Interviewer: The target is a polyketide cyclase from Nocardiaceae: MPAKQEIISEVVRTNHGATKVWEVAKSPASLHLWHPGITSSKLENYVREVVMEGGAVIFERITATDDSNRSYSYAYVDGPLAMSNFTSTFTVNPCGPDASEVSWSAQFDKDDSSAETAALVEHMYRAGLTGLQEYLDTVLGTVHSGEVR

The starting design is an 86-residue minibinder: MNSIKKKEYKVSLNGLDLTVYFFRLKLNSKGGPKFLYIFFAEDENGNILFFSMIKNDDDDDEEVLKKFIEKAKKKLEKRKKKKKKQ

Computed backbone of the complex, before any changes:
């Protein structure tokens, strides 16, 4: 059955509890700290400005934040990709006290070029989540002078 | 409408057989770089081992591929040292 939207759904397992992972990743402006393709992320008045390694700029509007379910959602506003009605959700789910599952999913309207665009988004999410796994191991496994955030 | 070009290569790096591919985007820039290449290197199981973006003034795909390959070699060496130490 043909779908009218492209769907991206990427998931990784982490060896850190969901609350700790969420505290590291819950700010939409934390993206550049862990996503290897992003050099800057700033949030002002619900709009996230993302600067990619190559200098391309993306603007995204944060549309929902749900701290109790460890999730935030956003929409694509402007950037180098041609995507209509793009929405995305980033979620941290618990997998017991010392493990979690990070989900990054999106959807946008199909058109003649959307399959290539969806493949790029999928790969960006996979690369980002792999980077997050490595970042979490560094930040949560490295504690100095008793300071923990 | 922005168009995306995708191109794929089979390469051997540091004894690993990898699929290297990029997505190329044209940037709307007056005087700066005009293309953004987003590169991925995957192992035979589909795991993304590393990822990088490279700006270029033109669409010389082979020249940009050379730049990515050099970056990939350095990252693979760094990952091996990190795993060996662990």

Where do they meet?

Designer: The binder's strands lie across a target helix carrying Leu120, His123, Met124 and Arg126, and reach target loops around Pro36, Glu53 and Pro80. All structures and outcomes here are computed predictions, so real binding may differ. Each step edits the parent sequence, meaning the best design so far.

Interviewer: How do Leu25→Asn/Phe51→Glu/Lys55→His affect the favourability of binding?

Designer: It is predicted to fall sharply, with no reliable pose. Binder Leu25 normally meets target Pro80, Leu81 and Leu120, while binder Phe51 covers target Pro36 and Met124. Polar replacements probably suit these greasy surfaces poorly, though no edit is isolated.

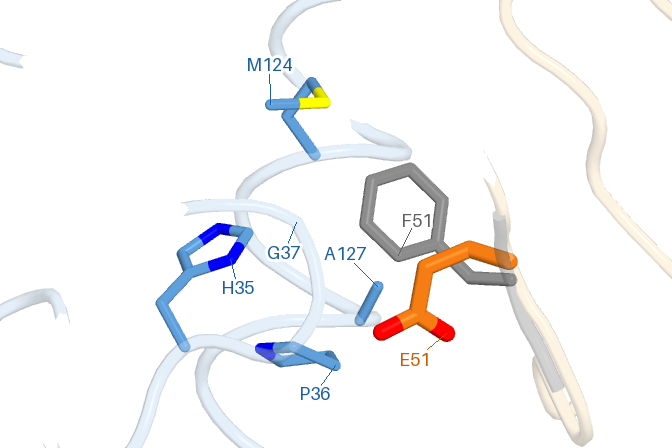
Phe51→Glu overlaid on the parent pose near target Pro36 and Met124, with the old side chain gray, the new orange and target residues blue. The close-ups each come from a single predicted structure, whose polar contacts are dashed; some don't hold up in repeat predictions, and the text doesn't count them.

Interviewer: Good or bad for binding: Phe40→Lys/Glu42→Trp/Ile48→Met?

Designer: Very bad in the prediction, which yields no convincing complex. A charge replaces the binder's ring against target Leu120, His123 and Met124, and the acid that pairs with target Arg126 disappears. Either could hurt.

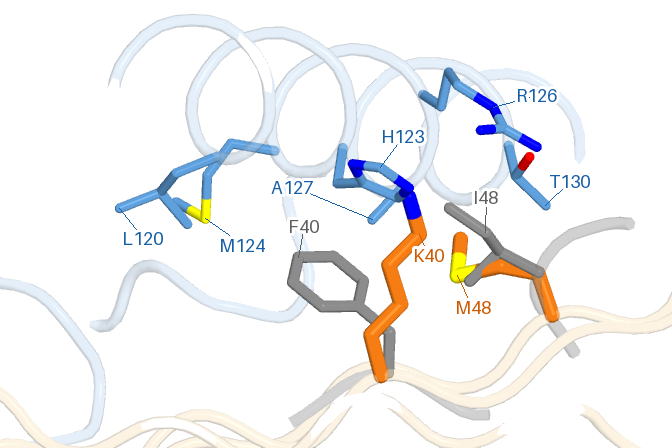
Ile48→Met/Phe40→Lys overlaid on the parent pose near target Leu120, Met124 and Arg126.

Interviewer: What consequence do Leu25→Val/Phe40→Trp/Phe51→Lys have?

Designer: Expected binding becomes much weaker, and the pose uncertain. Valine shortens the binder's reach toward target Pro80, tryptophan may crowd the target helix, and lysine brings charge toward target Met124.

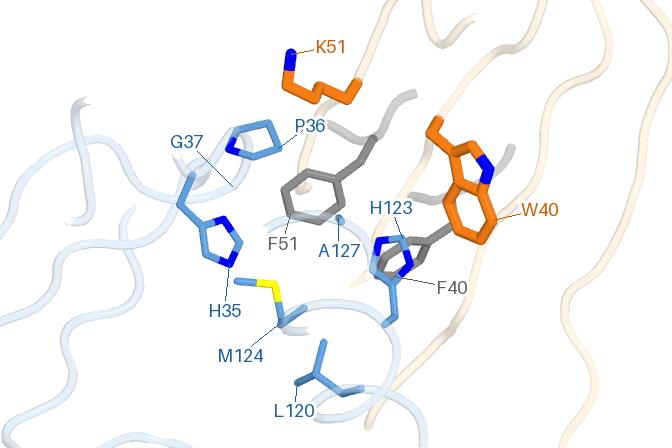
Phe51→Lys/Phe40→Trp beside target Pro36, His123 and Met124.

Interviewer: Do Leu36→Ile/Phe40→Ile/Phe51→Asn loosen or tighten the hold?

Designer: The modelled hold loosens greatly, leaving no dependable pose. Binder Leu36 only grazes the target, so I suspect the loss of both rings around target Met124.

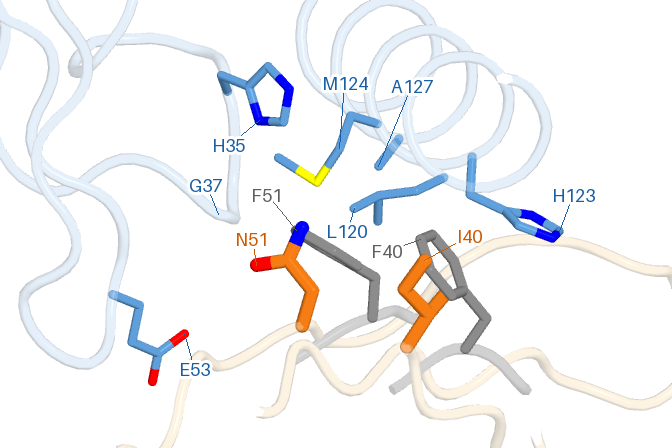
Phe51→Asn/Phe40→Ile beside target Gly37, Leu120 and Met124.

Interviewer: Would I be glad or sorry to order Gly46→Ser/Lys55→Gln?

Designer: Neither, as predicted binding is about the same. Binder Ser46 keeps the backbone hydrogen bond to target Arg126, while the glutamine trades contact with target Gly55 for a hydrogen bond to target Gly54's backbone. The starting design remains the parent sequence.

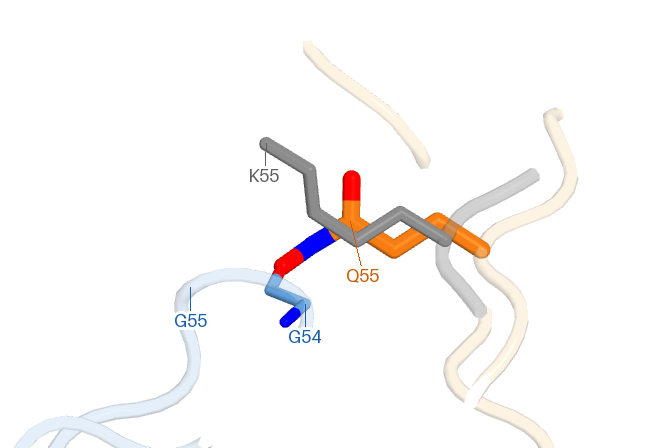
Lys55→Gln beside target Gly54 and Gly55.

Interviewer: With Phe23→Trp/Phe40→Gln/Phe51→Asp, would the binder hold more or less firmly?

Designer: Far less firmly, the prediction says, and without a clear pose. All three original rings rest on the target helix, around Leu120 and Met124. Enlarging one and making the others polar plausibly disrupts that hydrophobic packing.

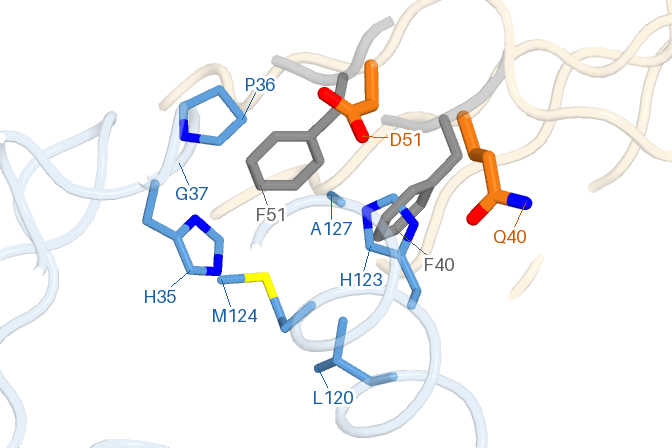
Phe51→Asp/Phe40→Gln beside target Pro36, Leu120 and Met124.

Interviewer: How does binding favourability respond to Ile48→Val/Ser52→Arg/Lys55→Tyr?

Designer: It goes up in the model, so all three enter the parent sequence. Binder Tyr55 hydrogen-bonds to the backbone of target Gly54 and Ala56, whose small size probably leaves that backbone accessible. The valine meets target Ala127 rather than Arg126, and the arginine gives up serine's hydrogen bond to target Glu53. Tyrosine is a tempting explanation, but the credit stays shared.

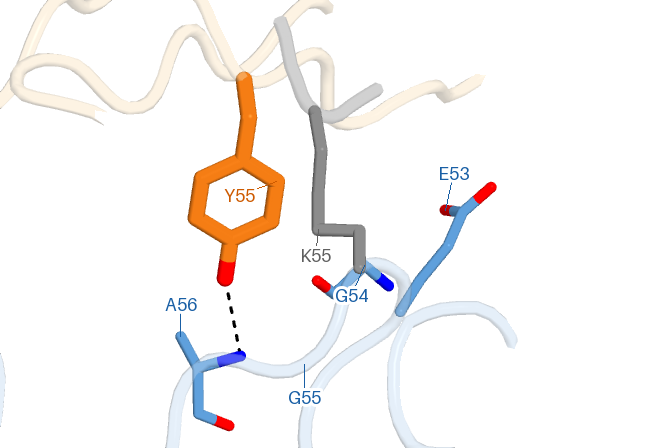
Lys55→Tyr beside target Gly54, Gly55 and Ala56.

Interviewer: Are Lys6→Arg/Lys75→Phe good or bad for binding?

Designer: Good, by prediction, and both carry forward. Binder Arg6 touches target Ala119 as the lysine does, and binder position 75 makes no lasting contact either way. The contacts don't explain the gain.

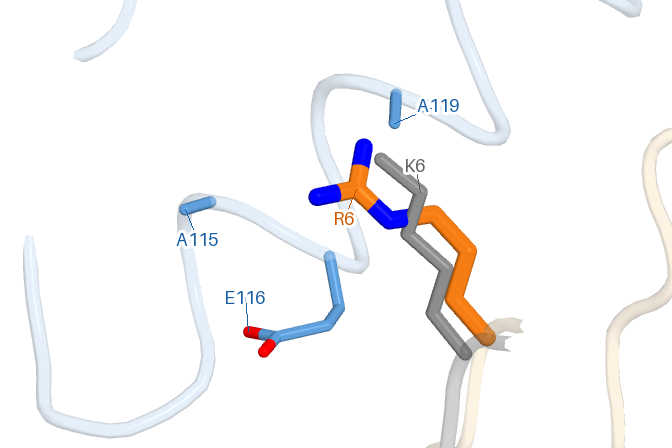
Lys6→Arg beside target Ala115, Glu116 and Ala119.

Interviewer: What do Ile4→His/Met53→His do to binding?

Designer: It is expected to weaken greatly, with no trustworthy pose. Binder Ile4 lies against target Glu116 and Leu120, and binder Met53 against target Met52 and Glu53. Polar rings may fit poorly where those aliphatic chains sit.

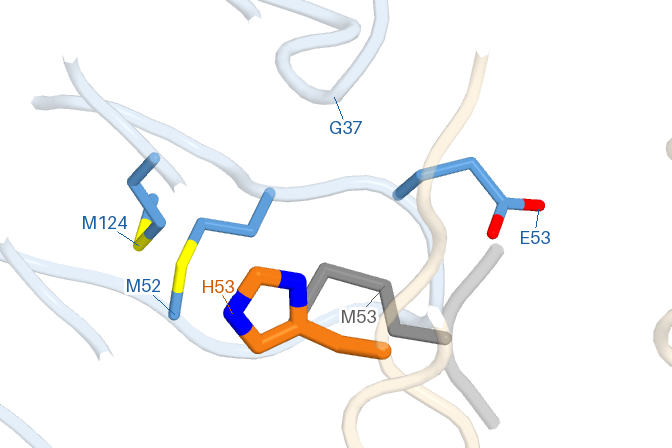
Met53→His beside target Met52, Glu53 and Met124.

Interviewer: Do Ile4→Arg/Arg6→His/Phe23→Arg reduce or increase the hold?

Designer: The computed hold is greatly reduced, and the binder finds no settled placement. Its Phe23 normally covers target Ala119, Leu120 and His123. Charge there and at binder position 4 may be costly to bury.

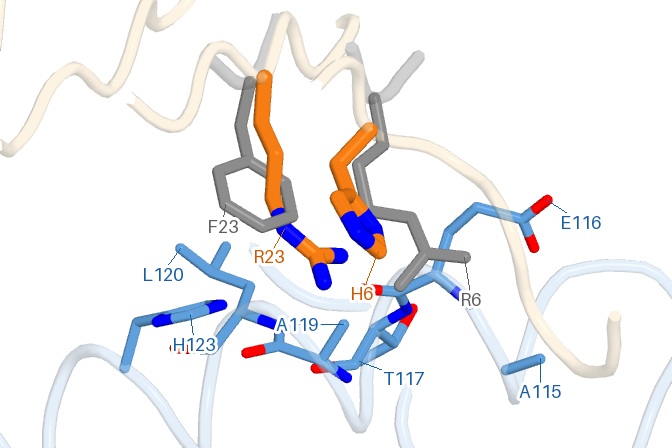
Phe23→Arg/Arg6→His overlaid on the parent pose near target Ala119, Leu120 and His123.

Interviewer: How would I feel about ordering Ile4→Trp/Arg6→Phe/Val48→Ala?

Designer: Probably sorry, as predicted binding is far worse. The tryptophan reaches target Leu81 and hydrogen-bonds to target Thr117, but binder position 6 loses target Ala119, and binder Leu25 loses target Leu81 and Leu120. A bulky residue may gain contacts at its neighbours' expense.

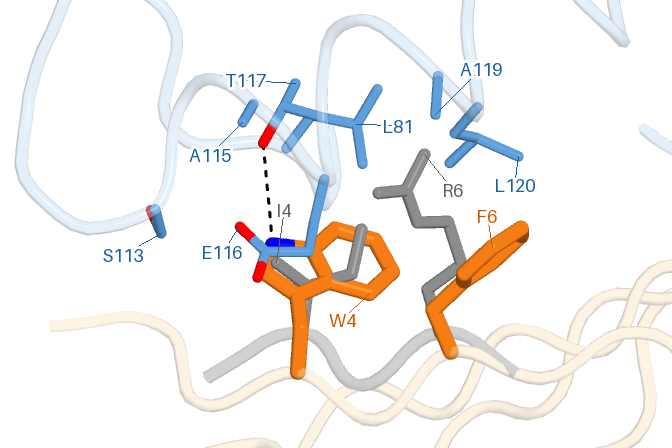
Ile4→Trp/Arg6→Phe beside target Leu81, Thr117 and Ala119.

Interviewer: How firmly would the binder hold with Phe50→Tyr/Phe51→Met/Ile54→Gly?

Designer: More firmly, according to the model, and all three join the parent sequence. Binder Met51 keeps target Pro36 and Gly37 but loses Met124, suggesting that a flexible nonpolar chain suffices there. Binder Tyr50 and Gly54 make little contact, while binder Met53 regains a backbone hydrogen bond to target Glu53. The strand may settle better as a whole.

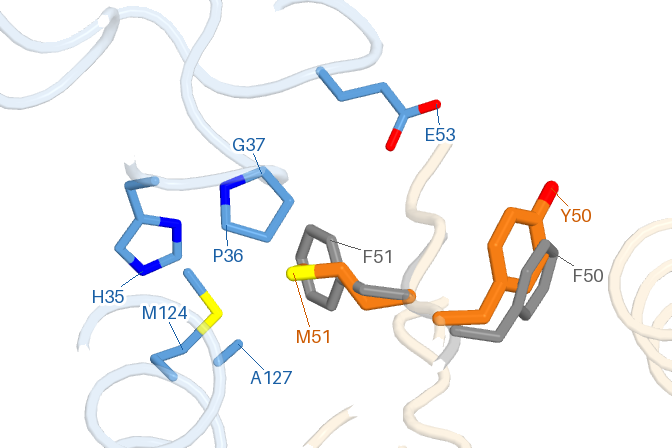
Phe51→Met/Phe50→Tyr beside target Pro36, Gly37 and Glu53.

Interviewer: How is favourability affected by Ile4→Leu/Lys5→Glu/Glu77→Lys?

Designer: It is predicted to stay about level, so the parent sequence stands. Binder Leu4 gains target Leu120 while binder Leu25 loses it. Neither charge reversal makes lasting contact with the target.

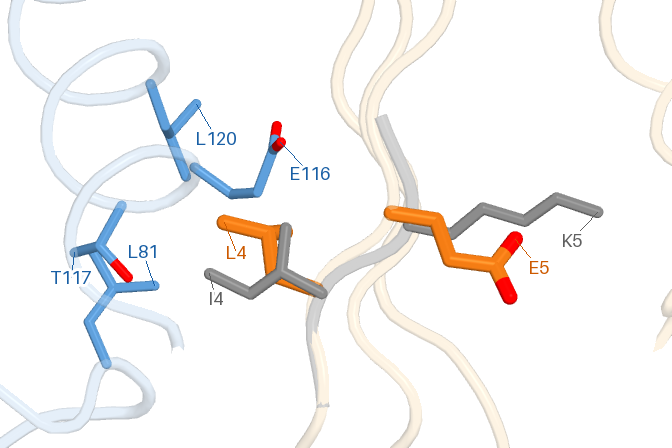
Ile4→Leu/Lys5→Glu beside target Glu116, Thr117 and Leu120.

Interviewer: Good or bad: Ile4→Leu/Lys82→Arg?

Designer: Neither for expected binding, and they aren't kept. Target Leu120 again swaps binder Leu25 for Leu4, while binder Arg82 stays out of steady contact. Leucine seems tolerated at position 4.

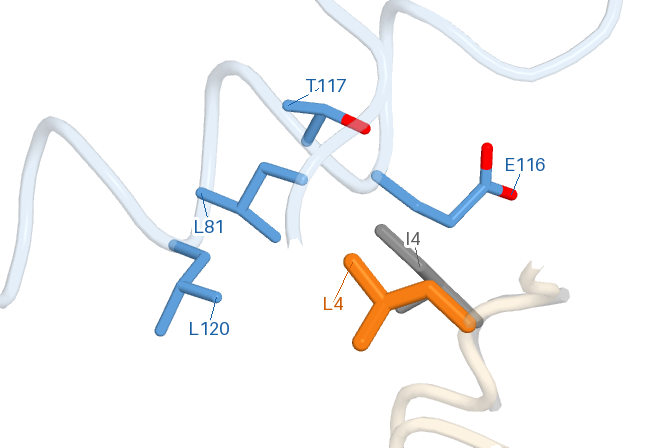
Ile4→Leu beside target Leu81, Glu116 and Leu120.

Interviewer: What follows from Ile4→Lys/Leu25→Trp/Arg52→Asp?

Designer: Modelled binding becomes weaker, and the pose shifts. The lysine gains a salt bridge to target Glu116, but the aspartate forfeits the one that binder Arg52 now makes with target Glu53, putting like charges together. The tryptophan also lacks leucine's contacts with target Pro80 and Leu81. Those losses probably outweigh the gain.

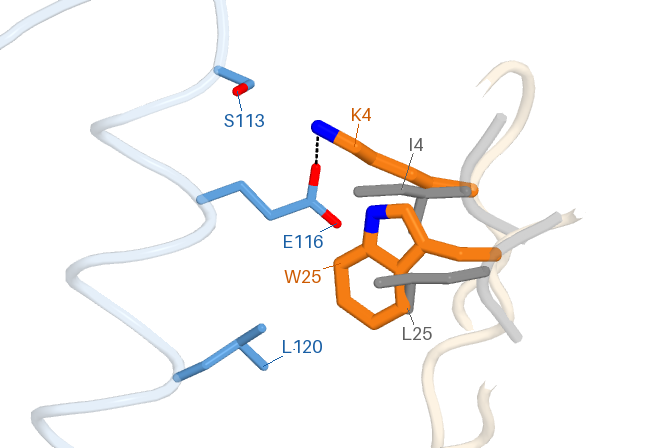
Ile4→Lys/Leu25→Trp near target Ser113, Glu116 and Leu120, with the old binder overlaid on the new pose.

Interviewer: Do Leu27→Trp/Leu36→Phe/Phe40→Leu alter the hold?

Designer: The predicted hold is about the same, so they aren't adopted. Binder Leu40 retains only target His123, while the tryptophan meets target Pro80 and the new phenylalanine meets target Gly54 and Ala56. Packing on the loops may offset what is lost on the helix.

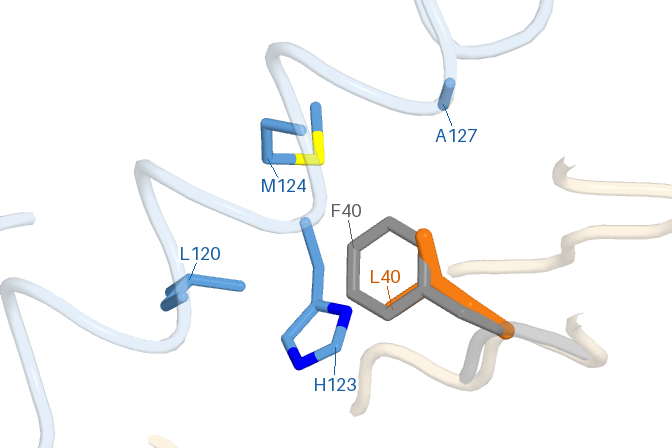
Phe40→Leu beside target Leu120, His123, Met124 and Ala127.

Interviewer: Would I welcome or regret ordering Ile38→Thr/Arg52→Ser/Tyr55→Phe?

Designer: Neither: computed binding hardly changes, and the parent sequence stays. The threonine still touches target Leu120. The salt bridge to target Glu53 and hydrogen bond to target Ala56 vanish, but binder Tyr50 now hydrogen-bonds to that glutamate and binder Phe55 reaches target Pro80, perhaps compensating.

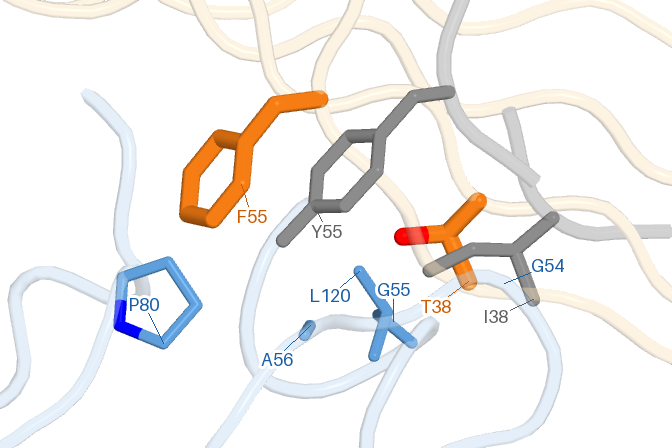
Tyr55→Phe/Ile38→Thr beside target Ala56, Pro80 and Leu120.

Interviewer: With Tyr21→Phe/Glu42→Met/Asn47→Asp, how firmly would it hold?

Designer: About as firmly as before in the model, so these aren't kept. The binder's ring at 21 still meets target His123. The salt bridge to target Arg126 passes from binder Glu42 to Asp47, suggesting that either position can supply the acid.

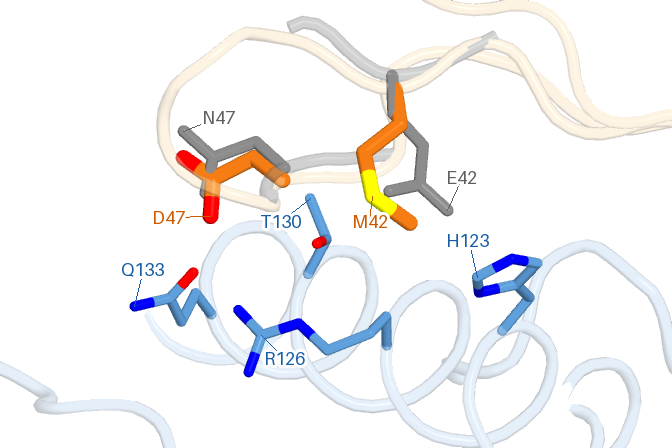
Glu42→Met/Asn47→Asp beside target His123, Arg126 and Thr130.

Interviewer: Which design comes out best?

Designer: The one carrying Lys6→Arg/Ile48→Val/Phe50→Tyr/Phe51→Met/Ser52→Arg/Ile54→Gly/Lys55→Tyr/Lys75→Phe. It has a confidently modelled interface and is predicted to bind far better than the start: MNSIKRKEYKVSLNGLDLTVYFFRLKLNSKGGPKFLYIFFAEDENGNVLYMRMGYNDDDDDEEVLKKFIEKAKKFLEKRKKKKKKQ

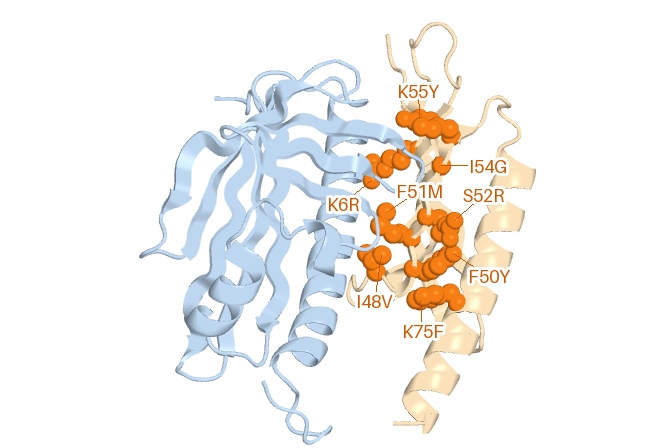
The final complex, with the target pale blue, the binder pale orange and side chains that differ from the start as orange spheres.

Interviewer: What does this target want from a binder?

Designer: The predictions favour a nonpolar centre: binder Phe23, Leu25 and Phe40 around target Leu120, methionine or phenylalanine at binder position 51 against target Pro36, and binder Met53 beside target Met52.

At the rim, they favour isoleucine or leucine at binder position 4, binder Arg6 near target Ala119, binder Val48 by target Ala127, and an aromatic residue at binder position 55 by the target's glycine-rich loop. Target Arg126 suits an acidic partner, and target Glu53 a basic or hydrogen-bonding one.

They disfavour charged or strongly polar groups in the centre, tryptophan at binder positions 4 or 25, and an acid facing target Glu53. Because the edits come in groups, each of these preferences remains an inference.